Side-chain swaps in a nanobody against a glyoxalase-family protein

The target is a glyoxalase/fosfomycin resistance/dioxygenase domain-containing protein from Myxococcota.

Target sequence: MKVTRIVPLHVVDRIEPVLPFWCEAMGFSVVVEVPHDDAKGFVLLARDGEEIMLQTAASVRADLGDLEPFPTSLLYVNVASLDEVLAALPPGTKPVVGPRKTFYGADEVFVRDPAGTLVGFAQHTE

Starting nanobody, numbered sequentially: EVQLVESGGGVVQPGGSLRLSCVASRIGYRLYFTAWYRQTPGNQRDWLATIFGDVSKNYADSVKGRFTVSRDNAKNTVYLQMNSLRPEDTALYYCRDFLRDYWGQGTLVTVSS

Here is the predicted structure of the unmutated complex.
Amino acid sequence: MKVTRIVPLHVVDRIEPVLPFWCEAMGFSVVVEVPHDDAKGFVLLARDGEEIMLQTAASVRADLGDLEPFPTSLLYVNVASLDEVLAALPPGTKPVVGPRKTFYGADEVFVRDPAGTLVGFAQHTE
Amino acid sequence: EVQLVESGGGVVQPGGSLRLSCVASRIGYRLYFTAWYRQTPGNQRDWLATIFGDVSKNYADSVKGRFTVSRDNAKNTVYLQMNSLRPEDTALYYCRDFLRDYWGQGTLVTVSS
Repeated sequence: MKVTRIVPLHVVDRIEPVLPFWCEAMGFSVVVEVPHDDAKGFVLLARDGEEIMLQTAASVRADLGDLEPFPTSLLYVNVASLDEVLAALPPGTKPVVGPRKTFYGADEVFVRDPAGTLVGFAQHTE
Repeated sequence: EVQLVESGGGVVQPGGSLRLSCVASRIGYRLYFTAWYRQTPGNQRDWLATIFGDVSKNYADSVKGRFTVSRDNAKNTVYLQMNSLRPEDTALYYCRDFLRDYWGQGTLVTVSS
């Protein structure tokens, strides 16, 4: 199993009020944005080859469902092989979301680690 | 291994236009999430534009209104249309597959009178 990238995702109520901190103060660029309900639902922030995602609670709920507890953050972990991740999961680990294929071509599964942290594993196929 | 290949660079006068192209070396490789960067000697690569499928296009402030990113699904090609070029746009231009972090070798754009 090869991990190729890890990106933190912070769940926020609204993205627009947070952007001055990241973009104007910390010098990040919004390199992707996706709308949700006439506002920004998701953004990818980048600087110096490093990345952070922000997503609204409403957008997360539409994408991942009403999770219990609802996340304030998660880790998005790119892997070369999702099948190897699934095979490596400890006995009794039940996916919270997926496995599934997304509209942008990723195979994803979301699980909780033993500390309760939400972790999304993604394989980007062609 | 996948290689991205940029083309369309060249020499142009100020105010001119160029269209850059980005293709993948592997047949069937989908350019869904593509970004353009540029680099001058001694500096880091600067992000210019991103195209994410049919969902969004985003631009750096320095090129907004002058550059347009687009994708032709039938040709599996991503373009950067550069208009109103200035001498400070002289650089090596790269495309990047943002999901898989593959880069091209770059195509040189020179804007000079």

All structures here are computer models, and every effect on binding is predicted from them rather than measured.

We begin with F33H/D101G. Binder F33, in CDR1, rests against target V32, and binder D101, in CDR3, forms a salt bridge with target R5. The variant is predicted to bind far more weakly than the parent sequence and is dropped. It finds no reliable placement. Losing either the nonpolar contact or the charge pair could be responsible.

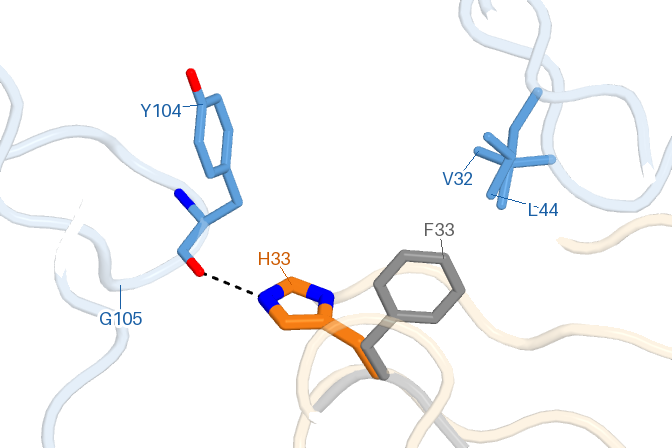
F33H is shown with the old side chain gray, the new one orange, and target V32, L44, Y104 and G105 blue. Throughout, dashed lines are the polar contacts of just the one model drawn; the discussion ignores those that don't recur across predictions.

F98T replaces a CDR3 ring that touches target V31, L44 and E51, while its backbone hydrogen-bonds to target R5. Of the two, the better predicted binder is by far the parent sequence. The variant's position is uncertain, probably because threonine is too small to cover this patch.

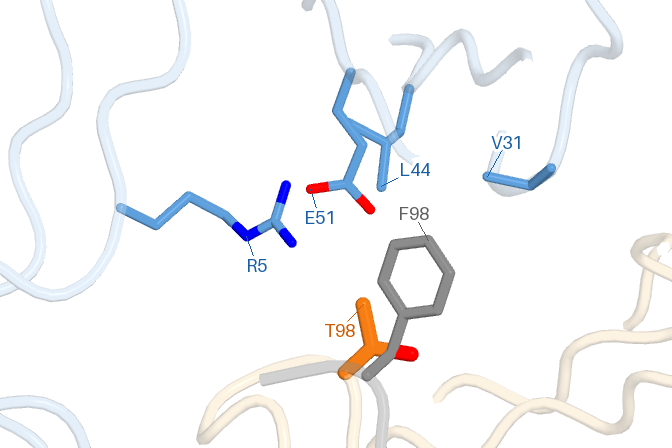
F98T is shown with target R5, V31, L44 and E51.

N58K changes a CDR2 residue that lies against target V31 and V32 and hydrogen-bonds to the backbone of target E33. Judged against the parent sequence, its modelled hold is neither firmer nor looser, and it is set aside. Lysine reaches target V30 and pairs with the charge of E33, which may only offset the lost hydrogen bond.

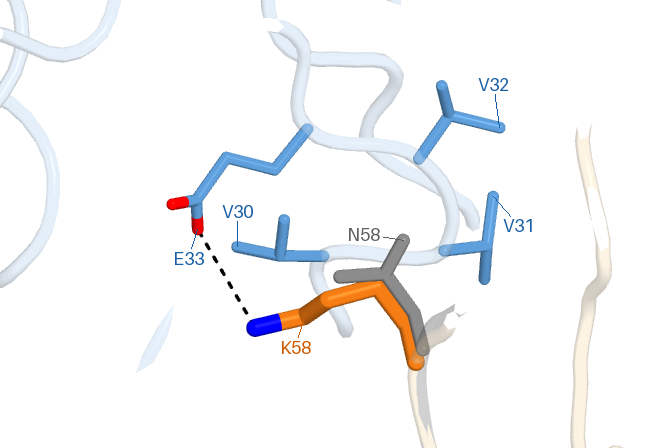
N58K is shown with target V30 through E33.

In V55I/R100S, the CDR2 valine touches target V34 and F103, while the CDR3 arginine touches target H124 and E126 and bonds to the T125 backbone. Predicted affinity goes up, and this becomes the parent sequence. Isoleucine keeps both nonpolar partners. Serine only grazes target H124, which now hydrogen-bonds to binder Y29 and D97, although binder R26 loses its salt bridge to target E126. Fuller packing or the rearrangement around H124 could explain the gain.

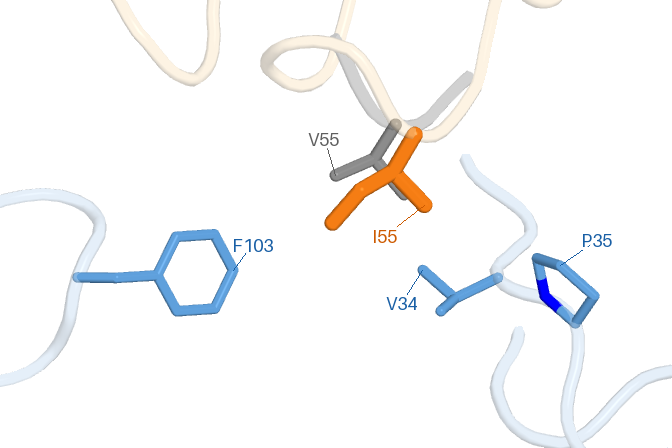
V55I is shown with target V34, P35 and F103.

T50D alters a CDR2 threonine that hydrogen-bonds to the backbone of target V31 and touches V32. The variant is expected to bind much more weakly than the parent sequence. No dependable complex emerges, plausibly because burying a charge beside two valines is costly.

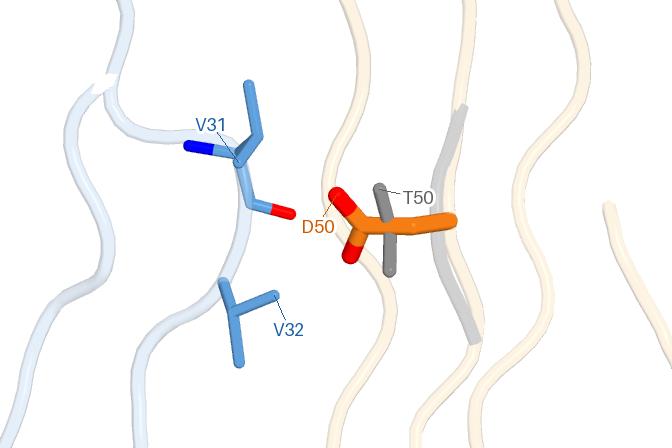
T50D is laid onto the parent's pose beside target V31 and V32.

G28K adds a side chain where a CDR1 glycine just brushes target E126. Of the two, the parent sequence is computed to be much the better binder. Lysine finds no lasting partner, and binder Y29 and D97 lose their bonds to target H124. Perhaps glycine permits a loop shape that supports those bonds.

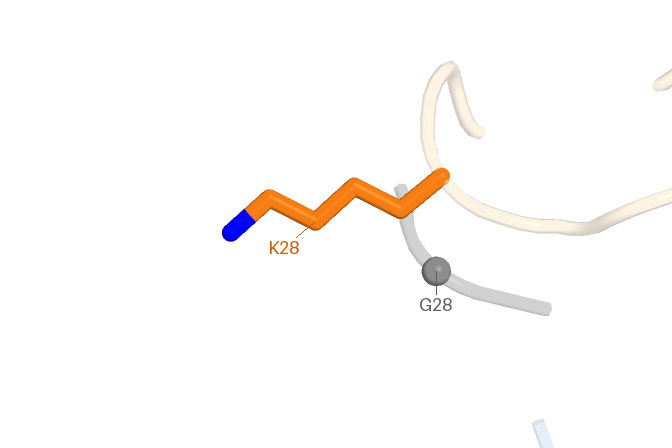
G28K is shown with no target residue near enough to draw.

S56E/S100T changes two serines: binder S56 hydrogen-bonds to the backbone of target E33, and binder S100 lightly meets target H124. Against the parent sequence, the predicted hold is far looser. The variant has no convincing placement. Repulsion between the new glutamate and target E33 is plausible, but the swaps cannot be separated.

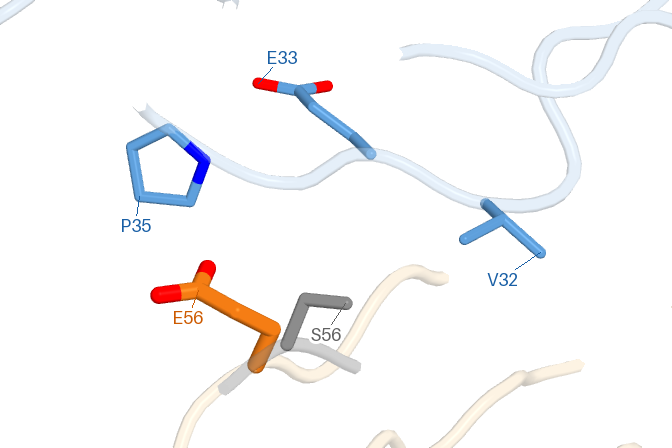
S56E is shown with target V32, E33 and P35.

F98W enlarges the CDR3 ring, which now touches target L44 and retains its backbone bond to target R5. Predicted affinity rises, and the swap is carried forward. Tryptophan keeps both interactions, lies against target R5, E51 and Y76, and hydrogen-bonds to E51. A broad ring with an NH donor seems to suit this partly nonpolar, partly charged patch. Elsewhere, binder F33 reaches target L44, and binder R30 gains a backbone bond with target E126.

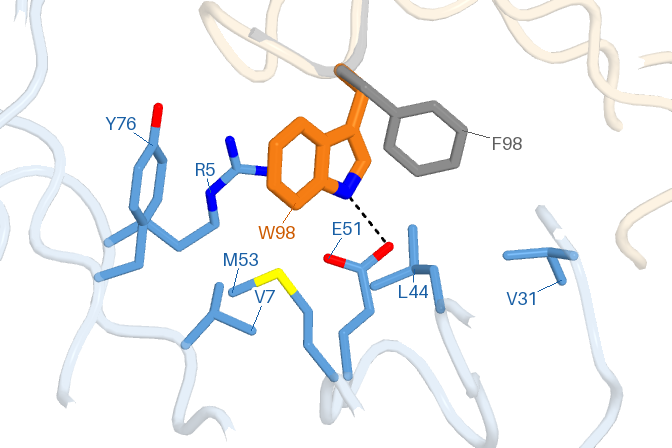
F98W is shown with target R5, L44, E51 and Y76.

F52Y adds a hydroxyl to a CDR2 ring seated against target V32, V34 and F103. The variant is predicted to bind more weakly than the parent sequence. Tyrosine keeps the valines but loses F103, suggesting that a polar tip sits poorly in this hydrophobic cluster.

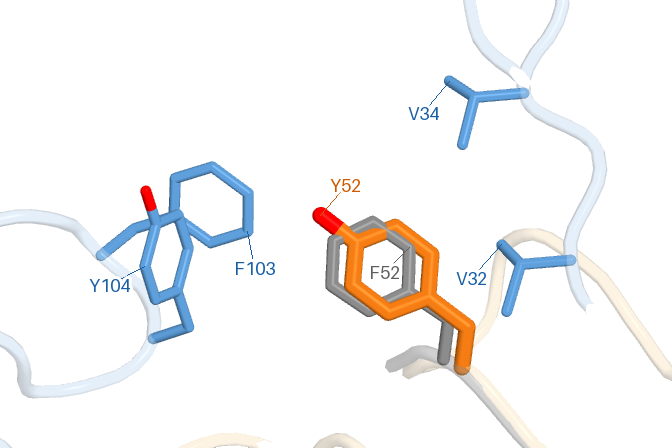
F52Y is shown with target V32, V34, F103 and Y104.

I55N puts an amide where isoleucine touches target V34 and F103. The better predicted binder of the two is the parent sequence, by a wide margin. The variant cannot be placed reliably. Since the side chains are similar in size, polarity is the likely problem.

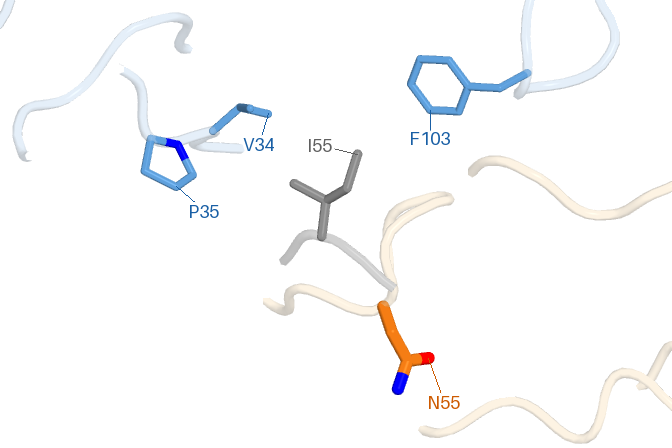
I55N is laid onto the parent's pose beside target V34, P35 and F103.

W98L replaces the tryptophan spanning target R5, L44, E51 and Y76. Its modelled hold is looser than that of the parent sequence. Only the backbone bond to R5 survives at this position, so a hydrophobic side chain apparently also needs reach.

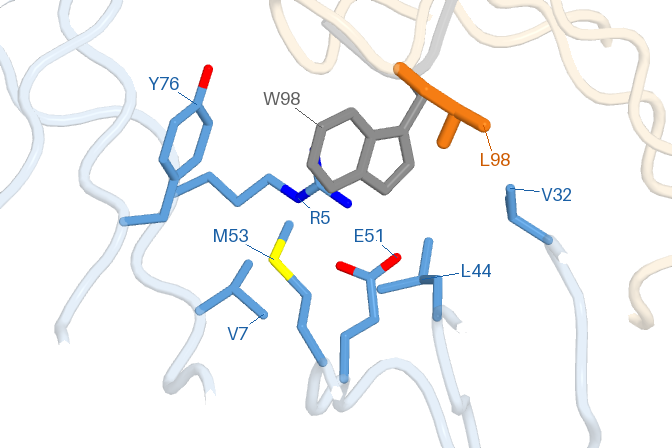
W98L is shown with target R5, L44, E51 and Y76.

F52W enlarges the ring that meets target V32, V34 and F103. Predicted affinity falls relative to the parent sequence. Tryptophan gains target F42 and Y104 but loses F103, whose backbone also loses a bond from binder R30. Both replacements for F52 thus give up F103, which suggests that fit matters more than added surface.

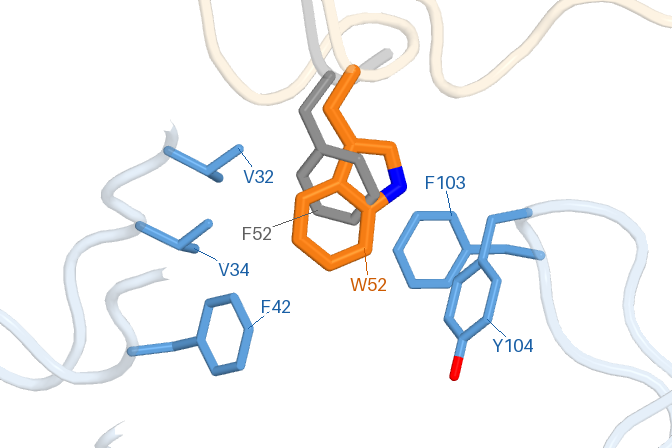
F52W is shown with target V32, V34, F42, F103 and Y104.

T50I/N58M replaces two residues that hydrogen-bond to the target backbone, at V31 and E33 respectively. The variant is expected to bind far more weakly than the parent sequence. Both new side chains lie along the target strand, but neither can supply those bonds. Covering backbone polar groups without partnering them is probably costly, though neither swap can be blamed alone.

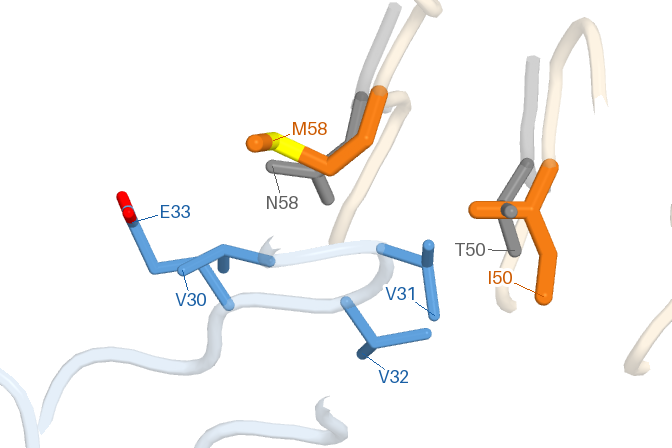
T50I and N58M are shown with target V30 through E33.

N58K returns in a parent sequence carrying I55, W98 and S100, where asparagine still touches target V31 and V32 and bonds to the E33 backbone. Of the two, the variant is the better predicted binder, and it is kept. Lysine lies along target V30 and V31 and forms a salt bridge with E33. Binder R30 adds a bond to the backbone of target E126, and framework Q44 meets target D48. The same salt bridge brought no net gain earlier, so the swap's value seems to depend on the surrounding sequence.

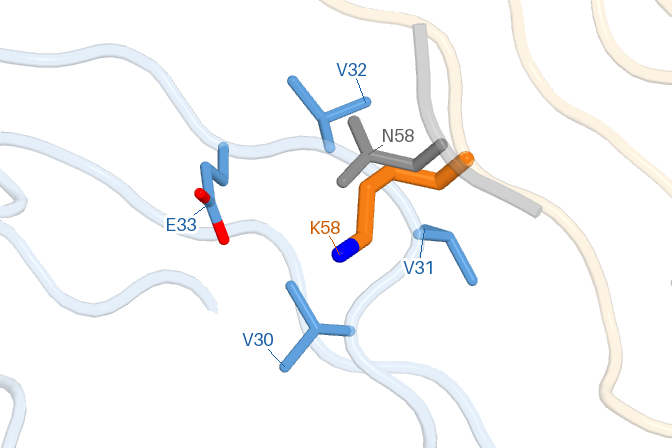
N58K is shown with target V30 through E33.

I55W puts a large ring in place of the isoleucine against target V34 and F103. Judged against the parent sequence, its computed hold is much looser. No trustworthy placement is found, and the likely reading is that this nonpolar site has limited room.

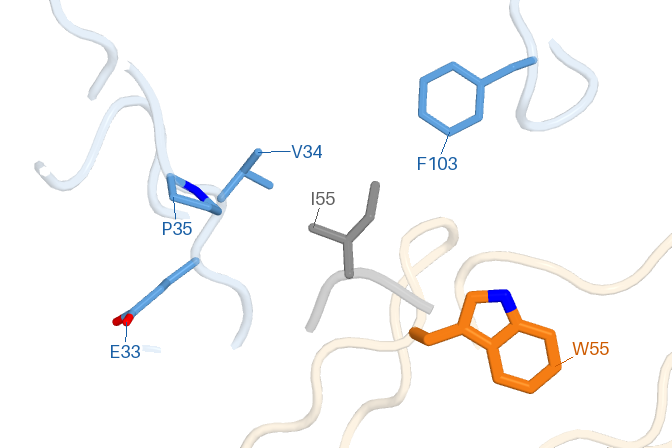
I55W is laid onto the parent's pose beside target E33, V34, P35 and F103.

L99I reshapes a CDR3 residue that touches target Y104 and H124 and bonds through its backbone to target N78. Predicted affinity stays about the same, and the parent sequence stands. Isoleucine keeps these contacts and adds target A106, but binder Y29 and R30 lose hydrogen bonds to target H124 and E126. The gains and losses may cancel.

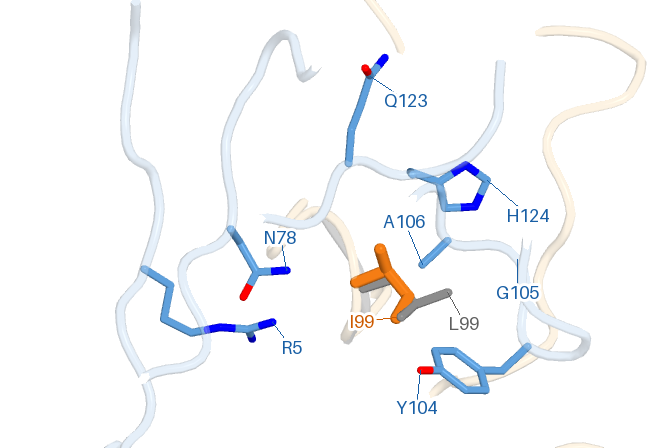
L99I is shown with target N78, Y104, A106 and H124.

W98L is now made alongside K58, again replacing the ring against target R5, L44, E51 and Y76. The variant is predicted to bind far more weakly than the parent sequence. Leucine keeps only the backbone bond, while binder F33, F52 and I55 lose target L44, V32 and V34 respectively. Tryptophan may therefore help seat the other loops too.

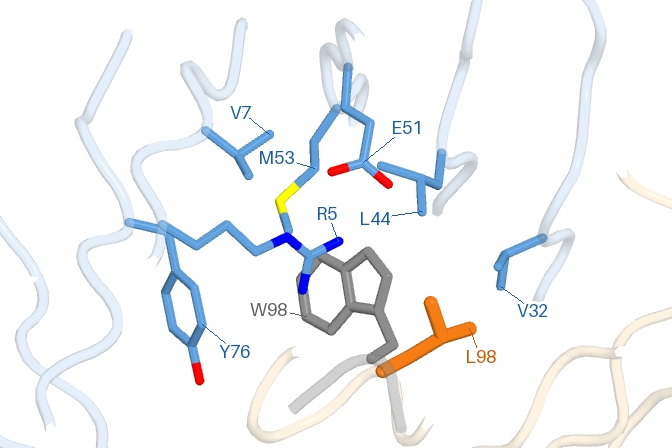
W98L is shown with target R5, L44, E51 and Y76.

The best design overall carries V55I/N58K/F98W/R100S. It is predicted to bind far better than the starting nanobody, and its interface is modelled with confidence.

Final sequence: EVQLVESGGGVVQPGGSLRLSCVASRIGYRLYFTAWYRQTPGNQRDWLATIFGDISKKYADSVKGRFTVSRDNAKNTVYLQMNSLRPEDTALYYCRDWLSDYWGQGTLVTVSS

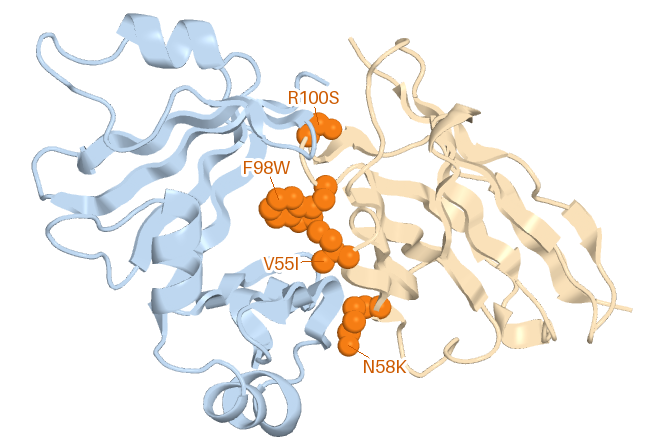
The final complex is shown with the target pale blue, the binder pale orange and the changed side chains as orange spheres.

Against this target, the predictions favor a large aromatic at binder position 98, best of those tried a tryptophan that covers target L44 and Y76 and bonds to E51. They favor phenylalanine at 52 and a medium aliphatic residue at 55 against target V34 and F103. Along the target strand from V30 to E33, they favor small hydrogen-bonding residues at binder positions 50 and 56 and, with the other retained swaps present, lysine at 58. Position 99 accepts leucine or isoleucine, and glycine at 28 appears to support the contacts with target H124. The changes to avoid are a smaller residue at 98, a larger ring at 52, polarity or great bulk at 55, lysine at 28, a negative charge at 50, and purely hydrophobic side chains at 50 and 58 together.